Q: What surface of the target, a cupin domain-containing protein from the Terrabacteria group, does this nanobody cover?

Target: MGHQVGQQQRLIETPTVRVTRWTLPSGHGTGRHRHEHDYVVVPMTGGTLNVIDASGESTTMQQVAGEPYAGSAGVEHDVVGADSSNVVFIEVELLMR

Starting binder: EVQLVESGGGLVQAGGFLRLSCELRGSTFSNYIMAWFRQAPGKEREFVAGMRSITLYREFVKGRFTISRDNAKSTVYLQMSSLKPEDTAIYFCARGKNGFFSVSESEFEYWGRGTQVTVSS

Predicted complex (target, then binder):
């Protein structure tokens, strides 16, 4: 993947939960990755992201601060900031089966 | 019984406008992603846009379509502008699983019967 990687900060890690803060300036992304676990995203700033799936299809997501959403294990994507301001969100991975 | 009732389709010239509506009956509304998919003849059904408070748009409609919802009316809308012949399809409304965000049709539990949109050149 040919974009700059955004900032990630591991906030909590236990045997059952892993919590990471992502900060994505415009054009910076998570890098292509496949989620091994079910997860919850909690938008902190809100803002616009481009989500590129495994097939290369792009979806624009407009997050709303404080409005969480869930995702399933097995999702593969690259998430790229597409807002004039940094987009910050918390990702909570559920490490239990 | 959960029902999704679409309306607002029709024939329009390229560059034109349409507004699709979808009412969800028989279910709570505000906590579910509501989405529009479309299916052209001979094609697989594809995600167009979805919304709870978070909004999702496929790139091919970005800037031309706006999804919105009215929780009091349990209704989701798709405002379509700058329509092109390639937007011709049956448009389906769908309700997702509670709290999940997905563009995959397998993650949507209930579907409307669809409304035809035809864009002539």
């Amino acid at each position: 993947m040919g974009h700059q990687v955004g900032q990630q900060q591991r906030l909590i890690e236990t045997p059952t939960v892993r919590v990471t803060r992502w900060t994505l300036p415009s054009g910076h992304g998570t890098g292509r990755h496949r989620h091994e676990h079910d997860y919850v995203v909690v938008p902190m700033t809100g803002g616009t992201l481009n989500v590129i799936d495994a097939s290369g299809e792009s979806t624009t997501m407009q997050q709303v601060a404080g409005e969480p959403y869930a995702g399933s294990a097995g999702v593969e994507h690259d998430v790229v900031g597409a807002d004039s301001s940094n987009v910050v969100f918390i990702e909570v991975e559920l490490l239990m089966r | 019984e959960v029902q999704l009732v679409e309306s607002g389709g029709g024939l329009v010239q390229a560059g034109g406008f349409l507004r699709l509506s979808c009412e969800l009956r028989g279910s709570t509304f505000s906590n579910y992603i509501m989405a529009w998919f479309r299916q052209a003849p001979g094609k697989e059904r594809e995600f167009v846009a979805g919304m709870r408070s978070i909004t999702l748009y496929r790139e091919f409609v970005k800037g031309r379509f706006t999804i919105s919802r009215d929780n009091a009316k349990s209704t989701v809308y798709l405002q379509m502008s700058s329509l092109k012949p390639e937007d011709t399809a049956i448009y389906f409304c769908a309700r997702g699983k509670n709290g999940f965000f997905s563009v995959s049709e397998s993650e949507f539990e209930y579907w409307g019967r669809g409304t035809q949109v035809t864009v002539s050149s």

A: It covers strands and adjoining loops, running from D53 to A70 of the target, mainly with CDR2 and CDR3. Numbering is sequential along each chain, not by antibody convention. All structures and outcomes here are computed, with no experiment behind them. Each mutant is compared with the running best, and its mutations are kept only if it replaces that design.

Q: The first mutant changes the binder's T to Y at position 55, Y to W at 57 and G to R at 99. The old residues make backbone hydrogen bonds with target Q62, T60 and A70, respectively. What is the net effect?

A: A large predicted loss. The mutant has no reliable placement on the target, and the mutations cannot be judged separately.

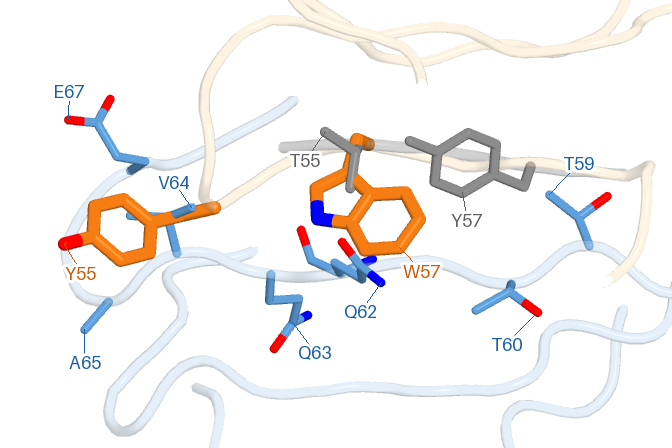
Binder mutations T to Y at 55 and Y to W at 57, overlaid on the earlier pose near target T60 and Q62, with old side chains gray, new ones orange and target residues blue. Here and below, any dashes link polar atoms that lie close in one sampled model; only those that persist from model to model count as bonds in the text.

Q: Should we expect improvement from G to V at position 99 alone, where CDR3 bonds to target A70's backbone?

A: No, expect a decline. The pose becomes uncertain; a branched side chain may disfavor the backbone shape behind that bond.

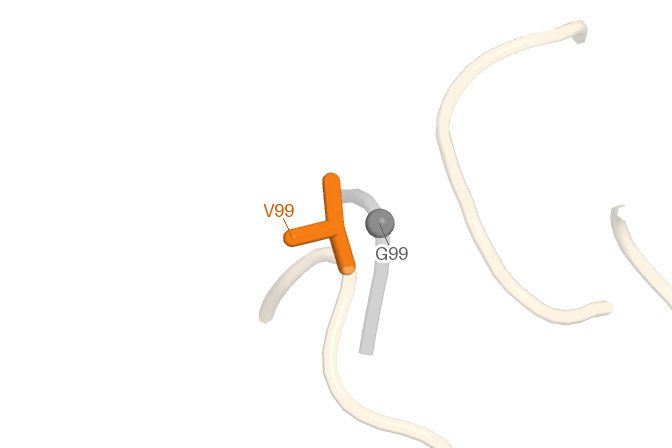
G to V at 99, with no target residue close enough to draw.

Q: In CDR2, S53 hydrogen-bonds to target E67. Is binding gained or reduced with S to I at position 53?

A: Greatly reduced, in the prediction. No dependable pose emerges. Isoleucine probably brings too much greasy bulk beside the glutamate.

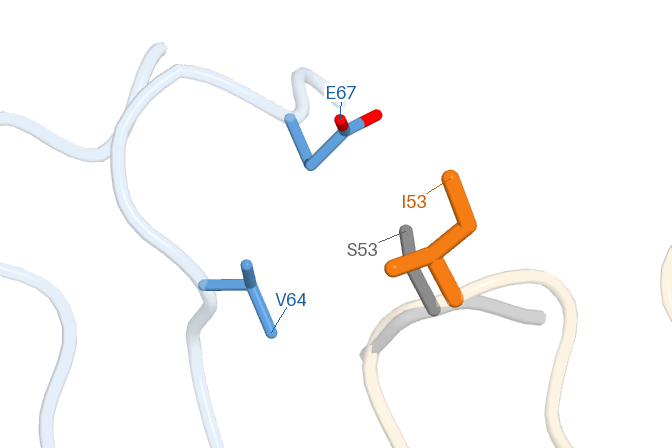
S to I at 53, near target V64 and E67.

Q: The binder's F101 lies against target M61 and Y69 and bonds to A70's backbone. Does F to K at position 101 weaken the hold?

A: Yes, the predicted hold is much weaker. The placement is unresolved, but a charged chain seems a poor substitute for a ring on this hydrophobic patch.

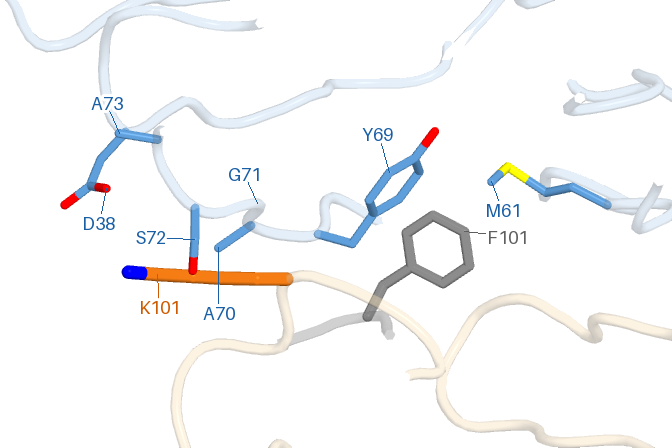
F to K at 101, overlaid on the earlier pose near target M61 and Y69.

Q: The binder's R58 forms a salt bridge with target D53 and a hydrogen bond with T59. Is R to K at position 58, with G to D at 99 beside target A70, worth it?

A: Probably not; binding is predicted to fall. Lysine keeps the charge, but without a trustworthy pose either mutation could be responsible.

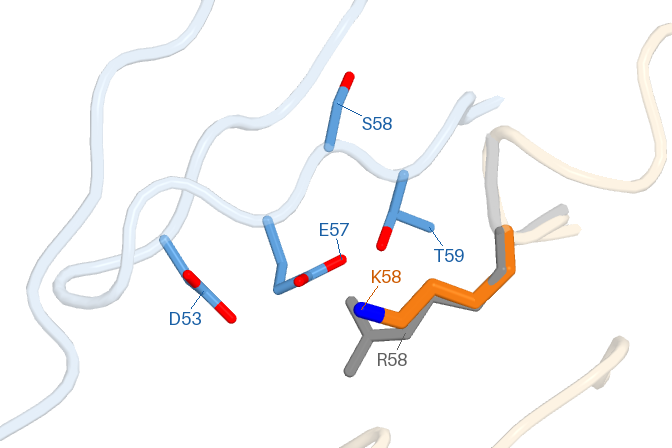
R to K at 58, near target D53 and T59.

Q: In CDR3, V103 only grazes target T59. What is the net effect of V to W at position 103?

A: A predicted loss. The binder's position becomes doubtful, perhaps because tryptophan crowds the edge of the interface.

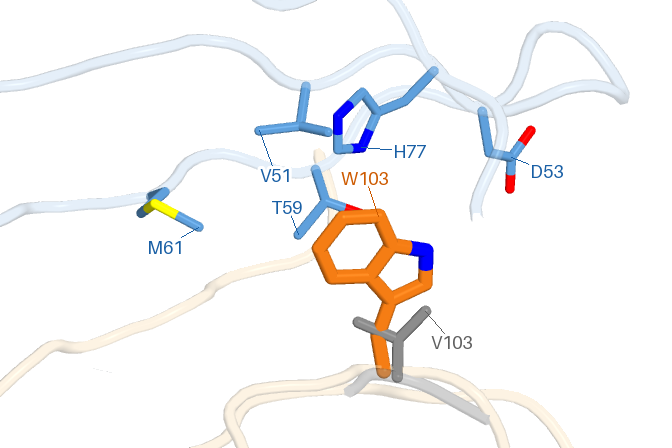
V to W at 103, near target V51, D53 and T59.

Q: Should we expect improvement from T to K at position 55 with R to Y at 58? The old residues bond to target Q62, and to D53 and T59, respectively.

A: No, expect a steep decline. No convincing complex forms. Losing both the threonine hydroxyl and the salt bridge may contribute.

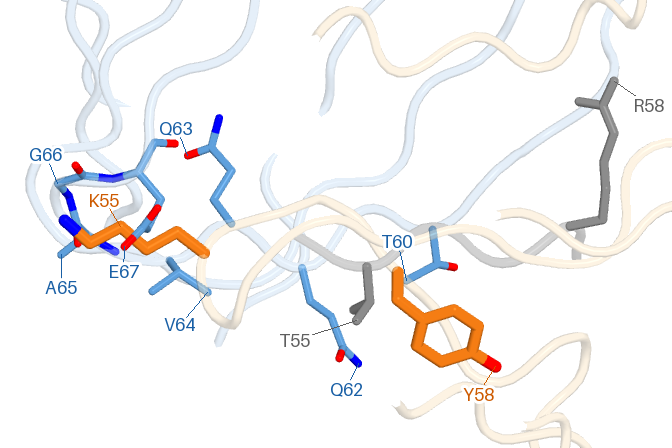
T to K at 55 and R to Y at 58, overlaid on the earlier pose near target T60 and Q62.

Q: Is binding gained or reduced with G to W at position 99, the backbone partner of target A70?

A: Predicted binding is reduced. The pose is unreliable; as with valine, the side chain may disturb this version of the loop.

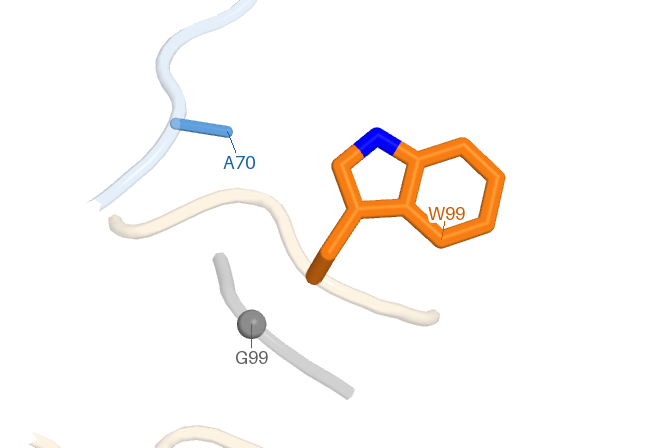
G to W at 99, near target A70.

Q: Take S to I at position 53, R to M at 58 and F to H at 101. The old residues contact target E67, D53 and Y69, respectively, among others. Does the hold weaken?

A: Yes, sharply, by prediction, and the placement is uncertain. The isoleucine was already costly alone, so this says little about the others.

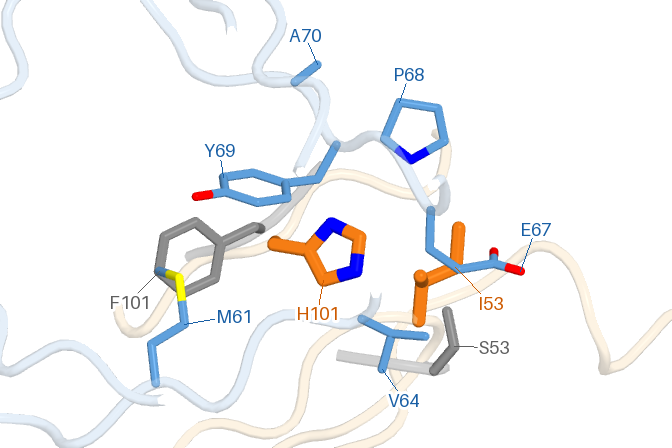
F to H at 101 and S to I at 53, overlaid on the earlier pose near target E67 and Y69.

Q: Is G to K at position 99, again at the bond to target A70, worth it?

A: Probably not; a large fall is predicted. With no settled pose, contacts cannot explain why lysine fares worse than valine or tryptophan.

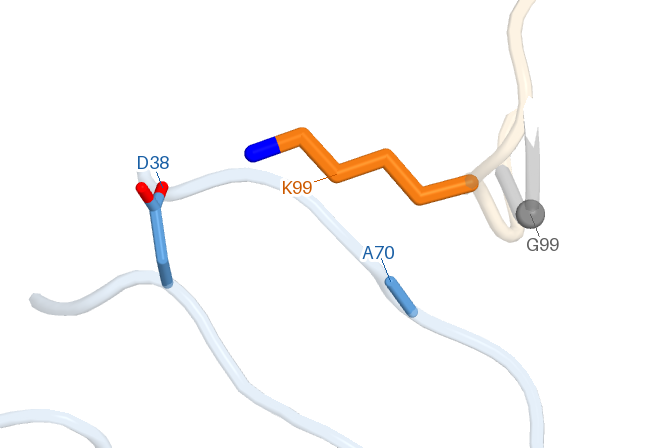
G to K at 99, overlaid on the earlier pose near target D38 and A70.

Q: In CDR2, I54 rests against target Q63 and Y69. What is the net effect of I to Q at position 54?

A: A large predicted gain, making this the running best. Glutamine keeps the contact with target Q63 and hydrogen-bonds to E67's backbone. Its amide probably satisfies a polar group that isoleucine cannot.

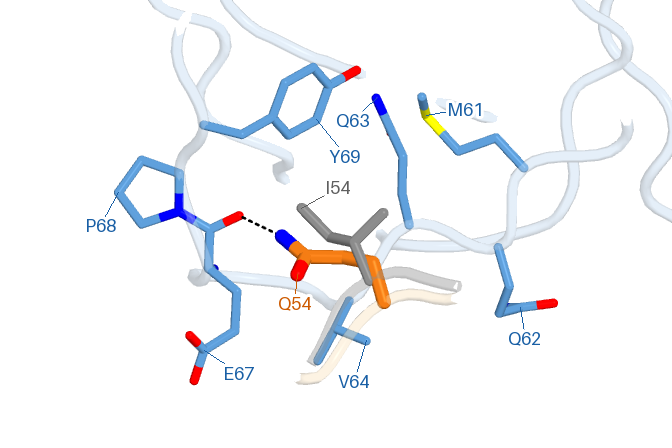
I to Q at 54, near target Q63, E67 and Y69.

Q: The binder's L56 touches target T59 and M61. Should we expect improvement from L to Q at position 56?

A: Yes, improvement is expected, and the mutation is kept. Glutamine preserves those contacts and adds a hydrogen bond to target T59, while the binder's R58 loses its own. Framework F47 now reaches target T59, and the binder's Q54 shifts from Q63 to M61. A chain that both packs and bonds seems to suit this partly polar strand.

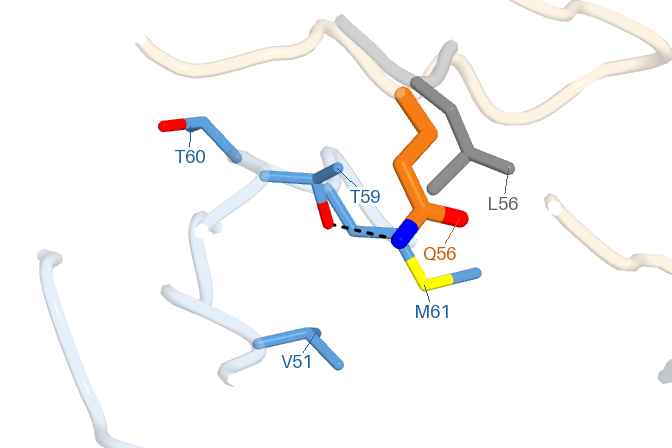
L to Q at 56, near target T59 and M61.

Q: The binder's R52 bonds to target P68's backbone, while its G96 makes no steady contact. Is binding gained or reduced with R to Q at position 52 and G to T at 96?

A: Gained, in the prediction, so both carry forward. The new Q52 merely brushes target Y69, and T96 stays off the target. The binder's F100 gains contact with target D38, while its G99 loses the bond to A70. These contacts do not clearly explain the gain.

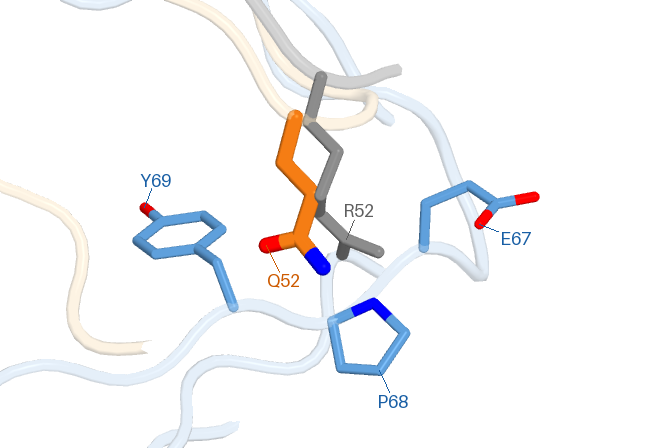
R to Q at 52, near target P68 and Y69.

Q: Consider I to P at position 33, S to G at 53 and V to T at 103. Of the old residues, only S53 steadily touches the target, at E67. Does the hold weaken?

A: No, the predicted hold becomes firmer, and all are kept. G53 makes a backbone hydrogen bond with target P68, T103 skims target D53, and P33 stays clear. The binder's Q52 now meets target Y69 and bonds to A70's backbone, though F101 leaves M61. Glycine may let CDR2 settle closer, but no mutation can be credited alone.

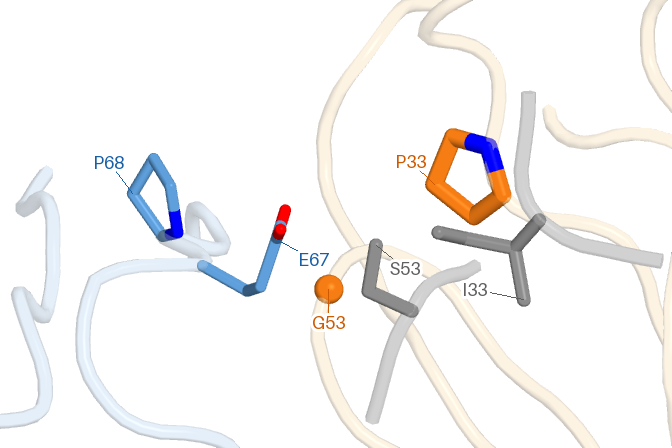
S to G at 53 and I to P at 33, with target E67 and P68.

Q: In CDR1, N31 has no lasting target contact. Is N to G at position 31 worth it?

A: Not for binding; no change is expected, so it is not kept. Glycine also stays off the target, which likely explains the indifference.

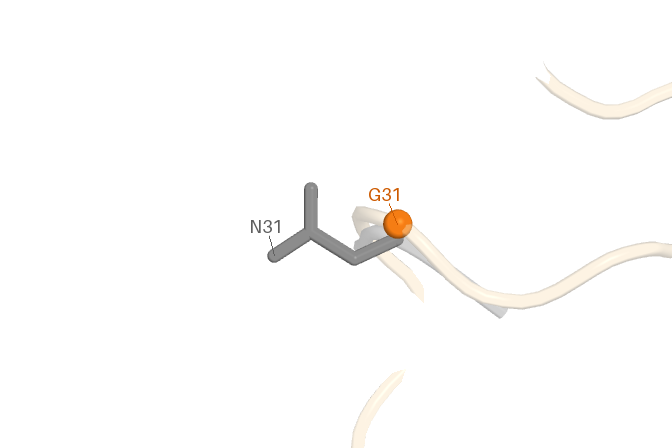
N to G at 31, with no target residue close enough to draw.

Q: What is the net effect of T to N at position 55, E to T at 59 and F to N at 101? The old backbones bond to target Q62, S58 and A70, respectively.

A: A large predicted loss. N55 keeps its bond, but the binder's T59 only grazes the strand, and N101 moves to target V75. The binder's Q52 also loses its bond to A70. Loosening both loops together probably accounts for the drop.

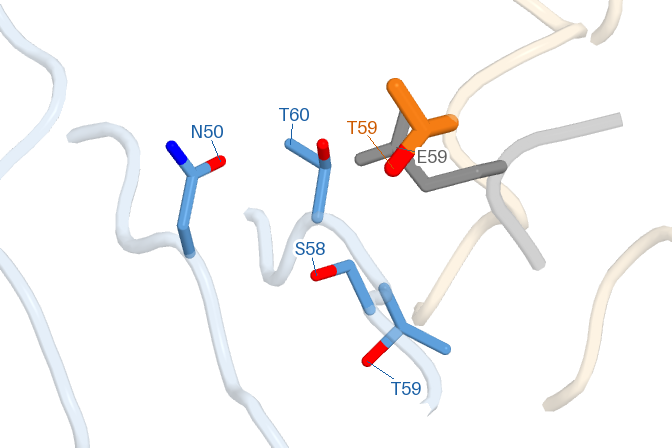
E to T at 59, near target S58 and T59.

Q: Now E to F at position 59, G to R at 99 and F to Y at 100. E59 pairs with target S58, G99 just brushes A70, and F100 lies across D38, A70, G71 and S72. Should we expect improvement?

A: No, expect no meaningful change; the running best stands. F59 keeps the backbone pairing, R99 stays marginal, and Y100 bonds to target D38 but leaves S72. Position 99 may be more tolerant now that it no longer bonds to A70, though opposing effects could be cancelling.

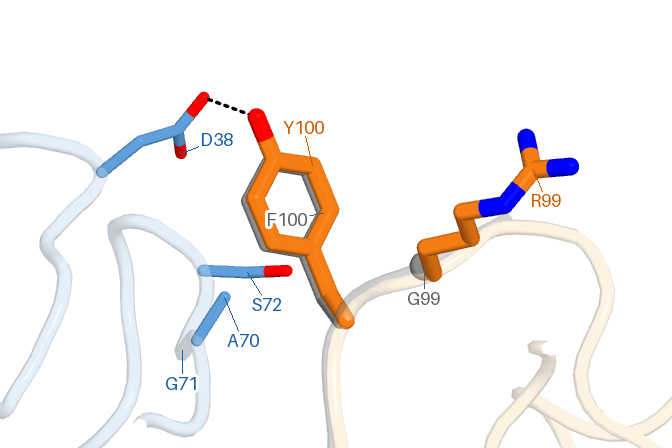
F to Y at 100 and G to R at 99, near target D38 and A70.

Q: The binder's R58 now forms its salt bridge with target E57. Is binding gained or reduced with R to G at position 58?

A: Reduced, by prediction. Glycine has only faint contact with target S58 and T59. The lost charge pairing is the likely cost, perhaps with added flexibility.

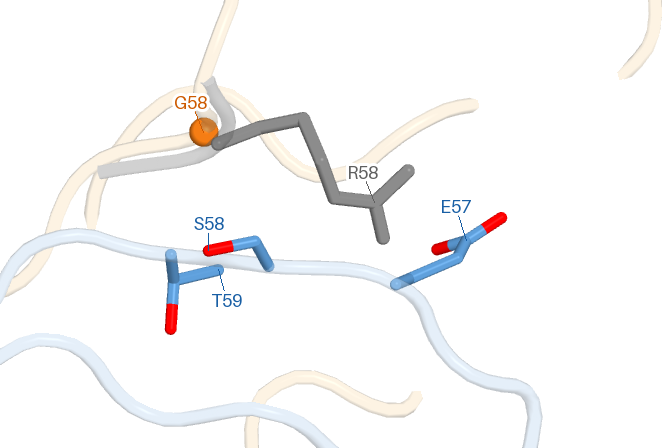
R to G at 58, near target E57, S58 and T59.

Q: The binder's Y57 pairs with target T60's backbone, and its F100 covers the loop around G71. Does Y to R at position 57, with F to M at 100, weaken the hold?

A: Yes, the predicted hold is greatly reduced, and the pose shifts. R57 lies against target V51, T59 and M61, bonding to T59, while M100 keeps most of the old contacts. The backbone bonds to target T60 and Q62 disappear, suggesting that new side-chain contacts cannot replace the strand pairing.

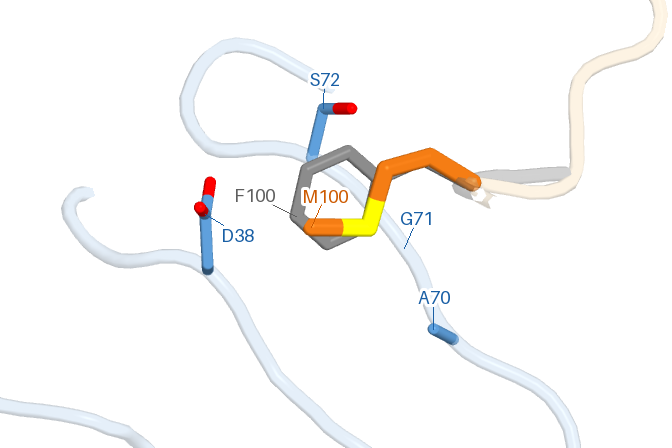
F to M at 100, near target D38, A70, G71 and S72.

Q: Which design is best overall?

A: The one with P33, Q52, G53, Q54, Q56, T96 and T103. Its predicted binding is far better than the start's, and its interface is confidently modelled.

Final binder: EVQLVESGGGLVQAGGFLRLSCELRGSTFSNYPMAWFRQAPGKEREFVAGMQGQTQYREFVKGRFTISRDNAKSTVYLQMSSLKPEDTAIYFCARTKNGFFSTSESEFEYWGRGTQVTVSS

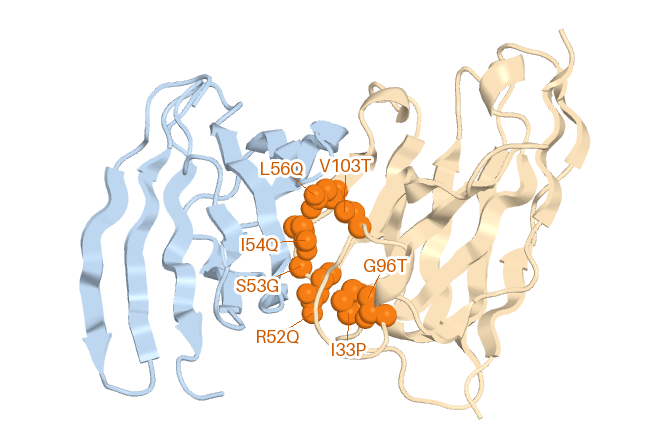
The final complex, with the target pale blue, the binder pale orange and side chains that differ from the start as orange spheres.

Q: What does this target want from a binder?

A: The predictions favor a CDR2 that pairs along the target's strand, with binder T55, Y57 and E59 bonding to the backbones of Q62, T60 and S58. Glutamines at binder positions 54 and 56, which can both pack and bond around target T59, M61 and Y69, have the clearest support. Arginine at 58 supplies a charge for the target's acidic residues. A small residue at 53 and glutamine at 52 fit beside target P68 to A70, though glycine and glutamine arrive there only alongside other mutations. In CDR3, the predictions favor aromatic rings at 100 and 101, next to target A70.

They disfavor greasy bulk at 53, tryptophan at 103, lysine at 101, stripping the side chain from 58, and replacing G99 while its backbone bonds to the target. Combinations that break the strand pairing are among those predicted to cost most.